Researcher: The target is a TrmB family transcriptional regulator from Morganellaceae.

Target sequence: MLKQTDMTEEAKIVLEVVPHSWWATIDEISRYTELAKSRCQLILTQLAMAGFIKENIEENTFQNI

Starting minibinder: MKSLIEKLEEYAEEFSKNFSDEYKDYVKEFMSLLKSLIEKGKIKEVLRKLKNWESVFDGEDPETEAMREFLEKLEEIVEEELKKQ

The predicted pose of the binder on its target:
Amino acid sequence: MLKQTDMTEEAKIVLEVVPHSWWATIDEISRYTELAKSRCQLILTQLAMAGFIKENIEENTFQNI
Amino acid sequence: MKSLIEKLEEYAEEFSKNFSDEYKDYVKEFMSLLKSLIEKGKIKEVLRKLKNWESVFDGEDPETEAMREFLEKLEEIVEEELKKQ
């Protein structure tokens, strides 16, 4: 419960900063959100696998739909 | 004979016993994502994601190093399974 609440809030923050017109790296998202890179990686992967954003697996970059 | 998913989950359970709650959560959530990919037959994607995930645990503290080693071992288990195909 508590962890899902934290992830929901953090997931919202991460989703809001993922760009629509270019592919952002983990480092860029981490800087924008001030979340650890490991935390960003988990959230971005969850969002991408859930279909909210696109993932370029080879470059480990993300773009909003 | 144990499935790939069973092998990975057994290793994850044993390895994570001494992690902090935060890193136990990382193990749980990453394993859930890997299971989904394996069930879809996306084994090469699993390997690529594991390499990407290793790169974000780049700290020098013992727990971050252990997490990186954990992900590297998962990669080895998956690669070994692919050789049997």

Modeller: All structures and effects here are computed predictions, judged at the interface, rather than measurements.

Researcher: What happens with binder Glu45 to Gln, Val56 to Gly and Phe57 to Ile? On the target, Glu45 touches Ile57 near Glu55, Val56 touches Ile26, Lys37, Ser38 and Gln41, and Phe57 touches Ser38.

Modeller: The predicted effect is strongly negative against the starting design. No reliable pose emerges; glycine may empty a packing site and loosen helix 3.

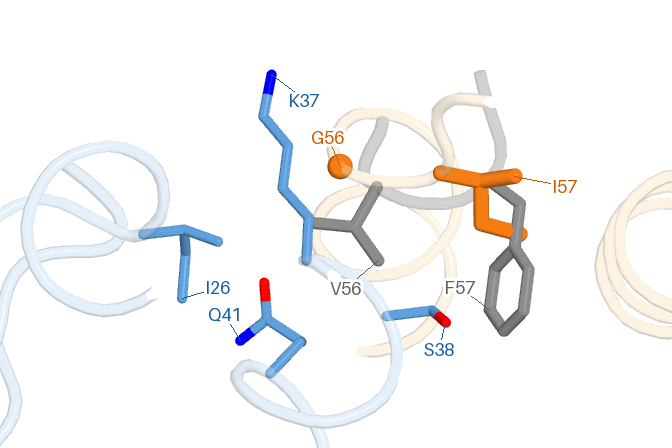
Val56 to Gly and Phe57 to Ile near target Lys37 and Ser38, with old side chains gray, new ones orange and target residues blue. The close-ups each come from a single predicted structure, whose polar contacts are dashed; only those that persist from model to model count as bonds in the text.

Researcher: And Asp25 to Val, Tyr26 to Asn and Trp53 to Tyr? Asp25 has no steady partner, Tyr26 hydrogen-bonds to target Ser38 and the Arg39 backbone and touches Leu42, and Trp53 meets target Gln41.

Modeller: The predicted effect is neutral, so the start remains the current lead. Asn26 keeps target Ser38 and Leu42, while Tyr53 reaches both plus Gln41, perhaps offsetting the smaller residue at 26.

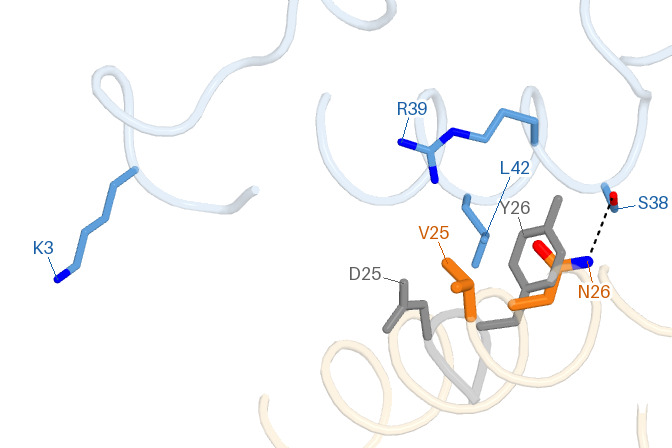
Tyr26 to Asn and Asp25 to Val, with target Ser38, Arg39 and Leu42.

Researcher: What about Glu45 to Asp, Val56 to Ile and Asp58 to Ala? Loop residue Asp58 forms a salt bridge with target Lys37.

Modeller: This mutant has a large negative predicted effect. Its placement is uncertain, possibly through the lost charge or crowding at 56.

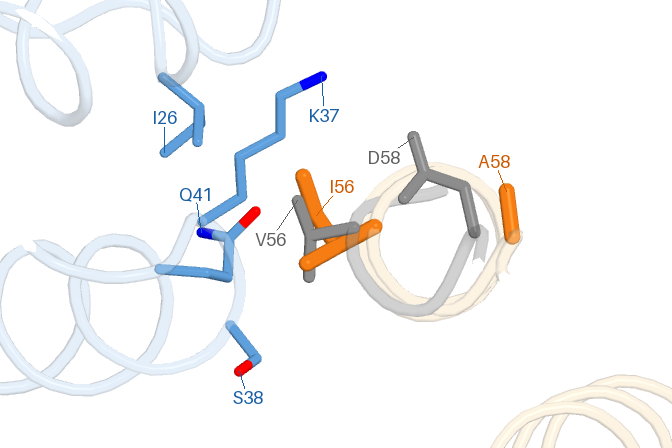
Val56 to Ile and Asp58 to Ala near target Lys37 and Gln41.

Researcher: Take Asp25 to Ser, Glu29 to Gln, Val56 to Ala and Phe57 to Tyr. Glu29, in helix 2, touches target Leu42 and hydrogen-bonds to Gln46.

Modeller: The predicted effect is negative. Gln29 and Tyr57 preserve their contacts, but Ala56 loses target Ile26 and Ser38, and binder Tyr26 loses its hydrogen bonds. Alanine may be too small.

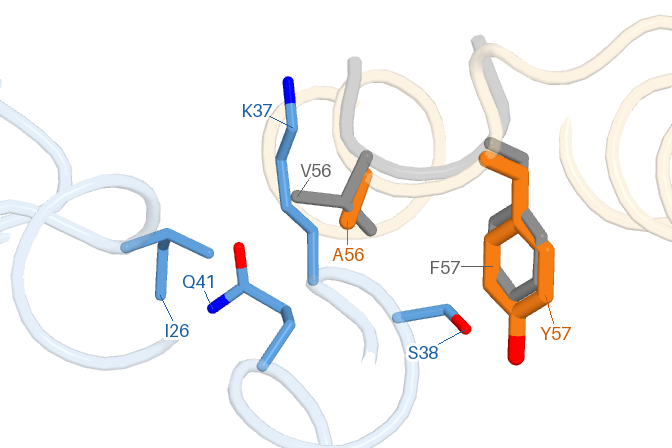
Val56 to Ala and Phe57 to Tyr near target Ile26 and Ser38.

Researcher: How about Glu29 to Lys, Leu33 to Ile, Leu37 to Tyr and Asn52 to Asp? Both leucines touch target Met49, Leu33 also Thr45 and Gln46. Asn52 hydrogen-bonds to the target's Ile57 backbone and touches Asn60.

Modeller: The prediction is strongly negative. Hydrogen bonds from binder positions 26, 29 and 52 disappear, and Tyr37 moves to target Ile57, suggesting a disturbed fit along both helices.

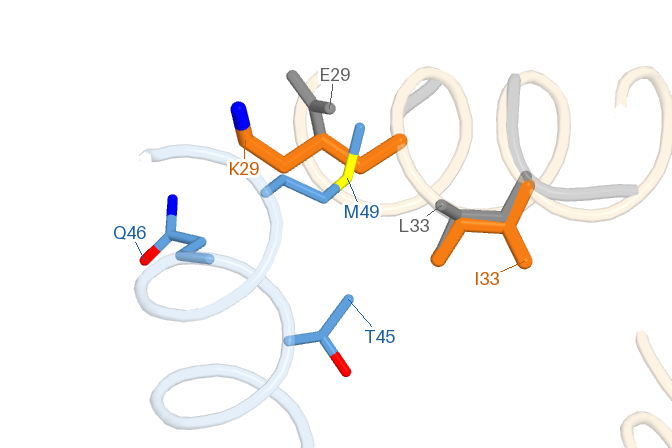
Leu33 to Ile and Glu29 to Lys near target Gln46 and Met49, with the old binder overlaid on the new pose.

Researcher: And Tyr26 to Thr, Leu33 to Trp and Trp53 to Tyr, all facing the target helix that carries Ser38 to Met49?

Modeller: A large negative effect is predicted, without a dependable pose. Tyr53 was tolerated earlier, so bulk at 33 or threonine at 26 seems the likelier cause.

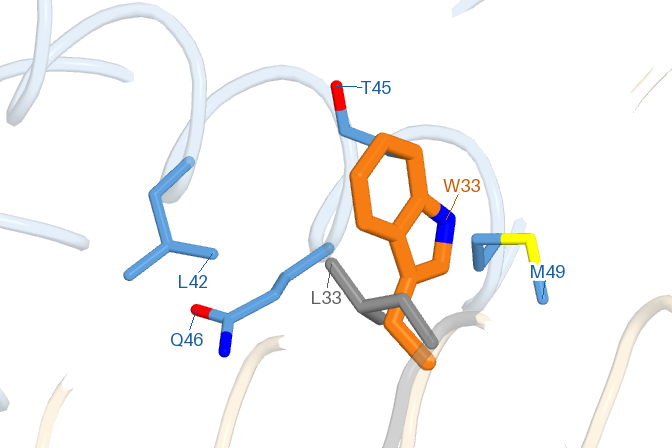
Leu33 to Trp near target Thr45, Gln46 and Met49.

Researcher: What of Asp25 to Glu, Phe30 to Val and Asp58 to Asn? Phe30 rests against target Leu42.

Modeller: The predicted effect is strongly negative. Val30 only grazes that leucine, and neutral Asn58 loses target Lys37. Hydrogen bonds from binder Tyr26 and Glu29 also go, so several losses probably contribute.

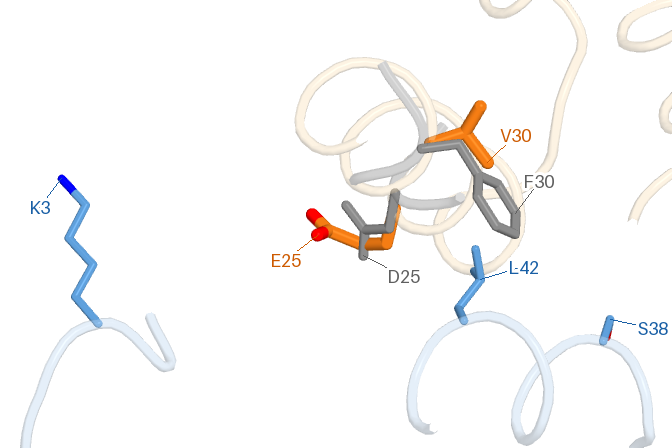
Phe30 to Val and Asp25 to Glu, with target Ser38 and Leu42.

Researcher: Consider Asp25 to Asn, Glu29 to Leu and Phe30 to Asp, changing two partners of target Leu42.

Modeller: The computed effect is large and negative. Leu29 packs against target Leu42, Gln46 and Met49, but Asp30 has no steady contact, and binder Leu33 loses target Thr45 and Gln46. Charge probably suits position 30 poorly.

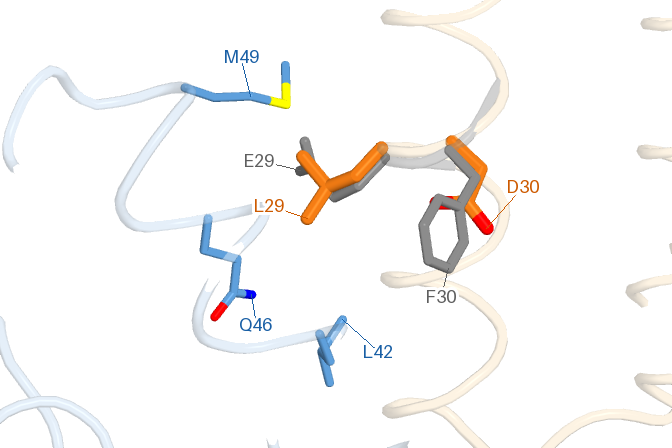
Glu29 to Leu and Phe30 to Asp near target Leu42 and Gln46, with the old binder overlaid on the new pose.

Researcher: And Asp25 to Ser, Leu37 to Met and Asn52 to Glu, changing partners of target Met49 and Ile57?

Modeller: That comes out strongly negative. The binder shifts, Met37 trades target Met49 for Ile57, and Glu52 loses the backbone hydrogen bond, which may need asparagine's short amide.

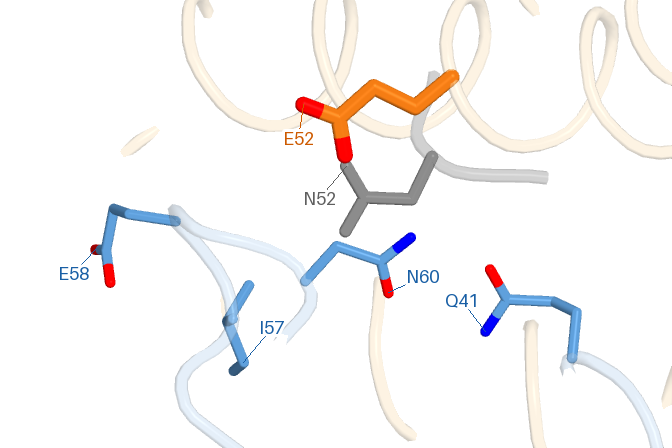
Asn52 to Glu near target Ile57 and Asn60.

Researcher: What about Glu29 to Asp, Lys49 to Asn, Trp53 to Phe and Ser55 to Thr? Lys49 forms a salt bridge with target Glu55, and Ser55 grazes target Asn60.

Modeller: The predicted effect is positive, and this mutant becomes the current lead. Phe53 contacts target Gln41, Leu42 and Thr45, while Asp29 keeps only Leu42. The smaller ring may fit well enough to outweigh the lost salt bridge, though no mutation is isolated.

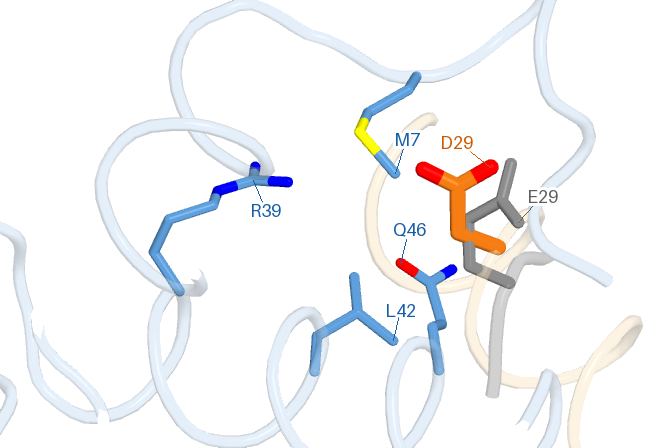
Glu29 to Asp near target Leu42 and Gln46.

Researcher: From there, what about Tyr26 to Ile, Ser36 to Ile, Arg48 to His and Asn52 to Tyr? Tyr26 now bonds to the target's Ser38 backbone, Ser36 brushes target Met1 and Met49, and Arg48 touches target Ile57 and pairs with Glu58.

Modeller: The prediction is strongly negative. No convincing pose forms, perhaps because several polar anchors go together.

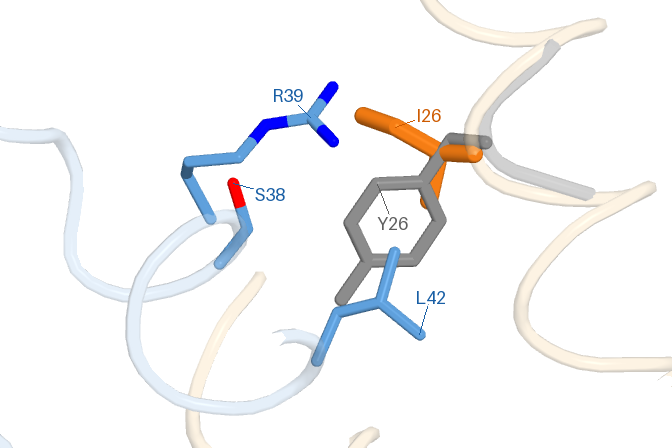
Tyr26 to Ile near target Ser38 and Leu42, overlaid on the earlier pose.

Researcher: And Glu45 to Met, Asn52 to Phe, Thr55 to Tyr and Phe57 to Ser? The first three lie along the target's Ile57 to Asn60 stretch.

Modeller: A large negative effect is predicted, with uncertain docking. Aromatic rings may crowd that stretch, and phenylalanine cannot replace asparagine's hydrogen bond.

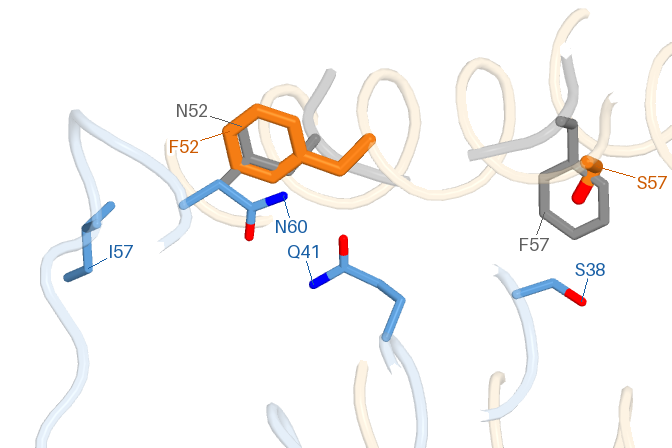
Asn52 to Phe and Phe57 to Ser, with target Ser38, Ile57 and Asn60.

Researcher: Take Asp29 to Leu, Leu33 to Val, Arg48 to Glu and Phe57 to Leu, whose respective target partners include Leu42, Met49, Glu58 and Ser38.

Modeller: The predicted effect is strongly negative. The pose is unresolved; Glu48 may repel target Glu58, while smaller side chains at 33 and 57 could weaken packing.

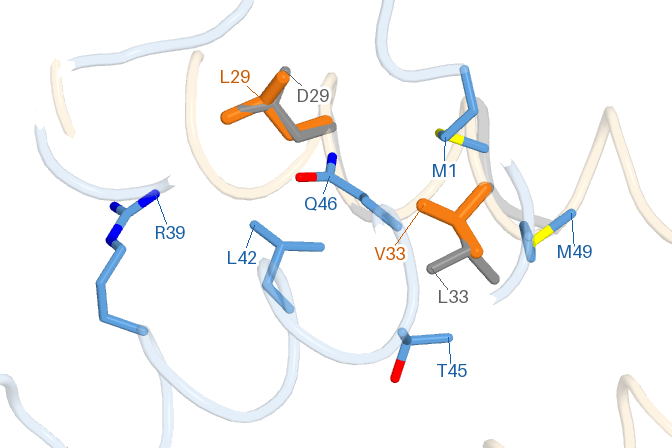
Leu33 to Val and Asp29 to Leu near target Leu42 and Met49, overlaid on the earlier pose.

Researcher: How about Asn49 to Tyr, Phe53 to Ser and Asp58 to Glu? Asn49 only skims target Thr45, Glu55 and Ile57.

Modeller: This is strongly negative in the prediction. Tyr49 engages all three and Glu58 keeps the bridge to target Lys37, but Ser53 scarcely reaches target Gln41. Losing the ring probably outweighs the gains.

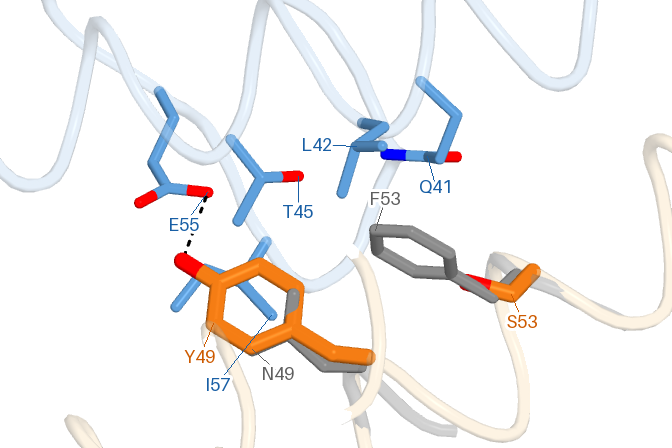
Asn49 to Tyr and Phe53 to Ser near target Gln41, Thr45 and Glu55.

Researcher: And Phe30 to Gln, Lys35 to Ile, Ser36 to Lys and Val56 to Ala? Phe30 now just grazes target Leu42, and Lys35 has no steady partner.

Modeller: The predicted effect is negative. Lys36 gains packing against target Met1 and Met49, but Ala56 again loses target Ile26, consistent with a preference for valine.

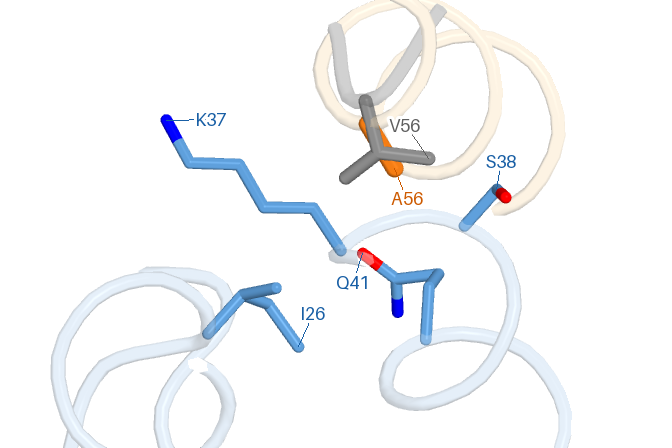
Val56 to Ala near target Ile26, Lys37 and Gln41.

Researcher: What of Phe19 to Leu, Asp29 to Gln and Ser36 to Gln? Loop residue Phe19 has no steady partner, Asp29 touches target Leu42, and Ser36 brushes target Met1 and Met49.

Modeller: A positive effect is predicted, making this the current lead. Gln29 hydrogen-bonds to target Gln46, Gln36 lies against target Met49, and Leu19 stays off the interface. The glutamines' longer reach may help, though the credit cannot be divided.

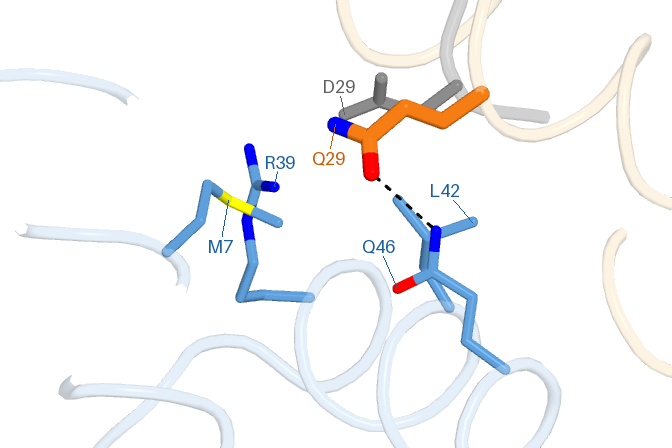
Asp29 to Gln near target Leu42 and Gln46.

Researcher: And Glu22 to Arg, Gln29 to Met and Asn52 to Met? Glu22 grazes target Arg39, and the other two supply hydrogen bonds.

Modeller: The predicted effect is large and negative, with no trustworthy pose. Methionine cannot replace those bonds, and Arg22 may repel target Arg39.

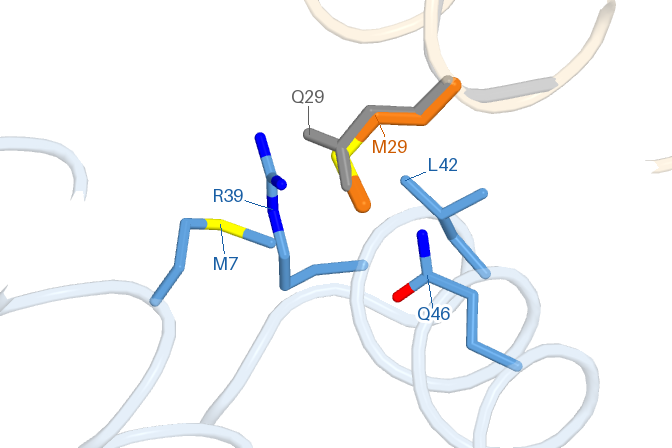
Gln29 to Met near target Leu42 and Gln46, overlaid on the earlier pose.

Researcher: Which design is best overall?

Modeller: The one carrying Phe19 to Leu, Glu29 to Gln, Ser36 to Gln, Lys49 to Asn, Trp53 to Phe and Ser55 to Thr. Their combined predicted effect is strongly positive, with a confidently modelled interface.

Final sequence: MKSLIEKLEEYAEEFSKNLSDEYKDYVKQFMSLLKQLIEKGKIKEVLRNLKNFETVFDGEDPETEAMREFLEKLEEIVEEELKKQ

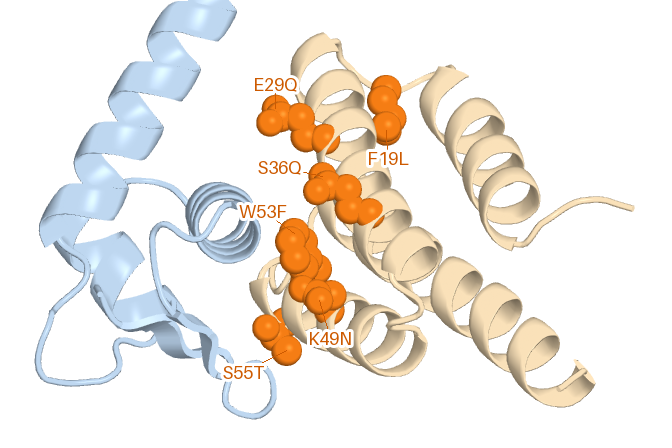
The final complex, with the target pale blue, the binder pale orange and mutated side chains as orange spheres.

Researcher: What does this target want from a binder?

Modeller: The predictions favor close packing along the target's Lys37 to Met49 helix, using aromatic binder residues at 26, 53 and 57, leucines at 33 and 37, valine at 56 and glutamine at 36. Polar anchors surround that patch: Tyr26 to target Ser38, Gln29 to target Gln46, Asp58 to target Lys37, and Asn52 and Arg48 to the target's Ile57 and Glu58 backbones, respectively.

They disfavor replacing binder Asn52, changing Leu33 or Val56, removing the ring at 53, or neutralizing Asp58. Since the mutations came in groups, each preference remains an inference.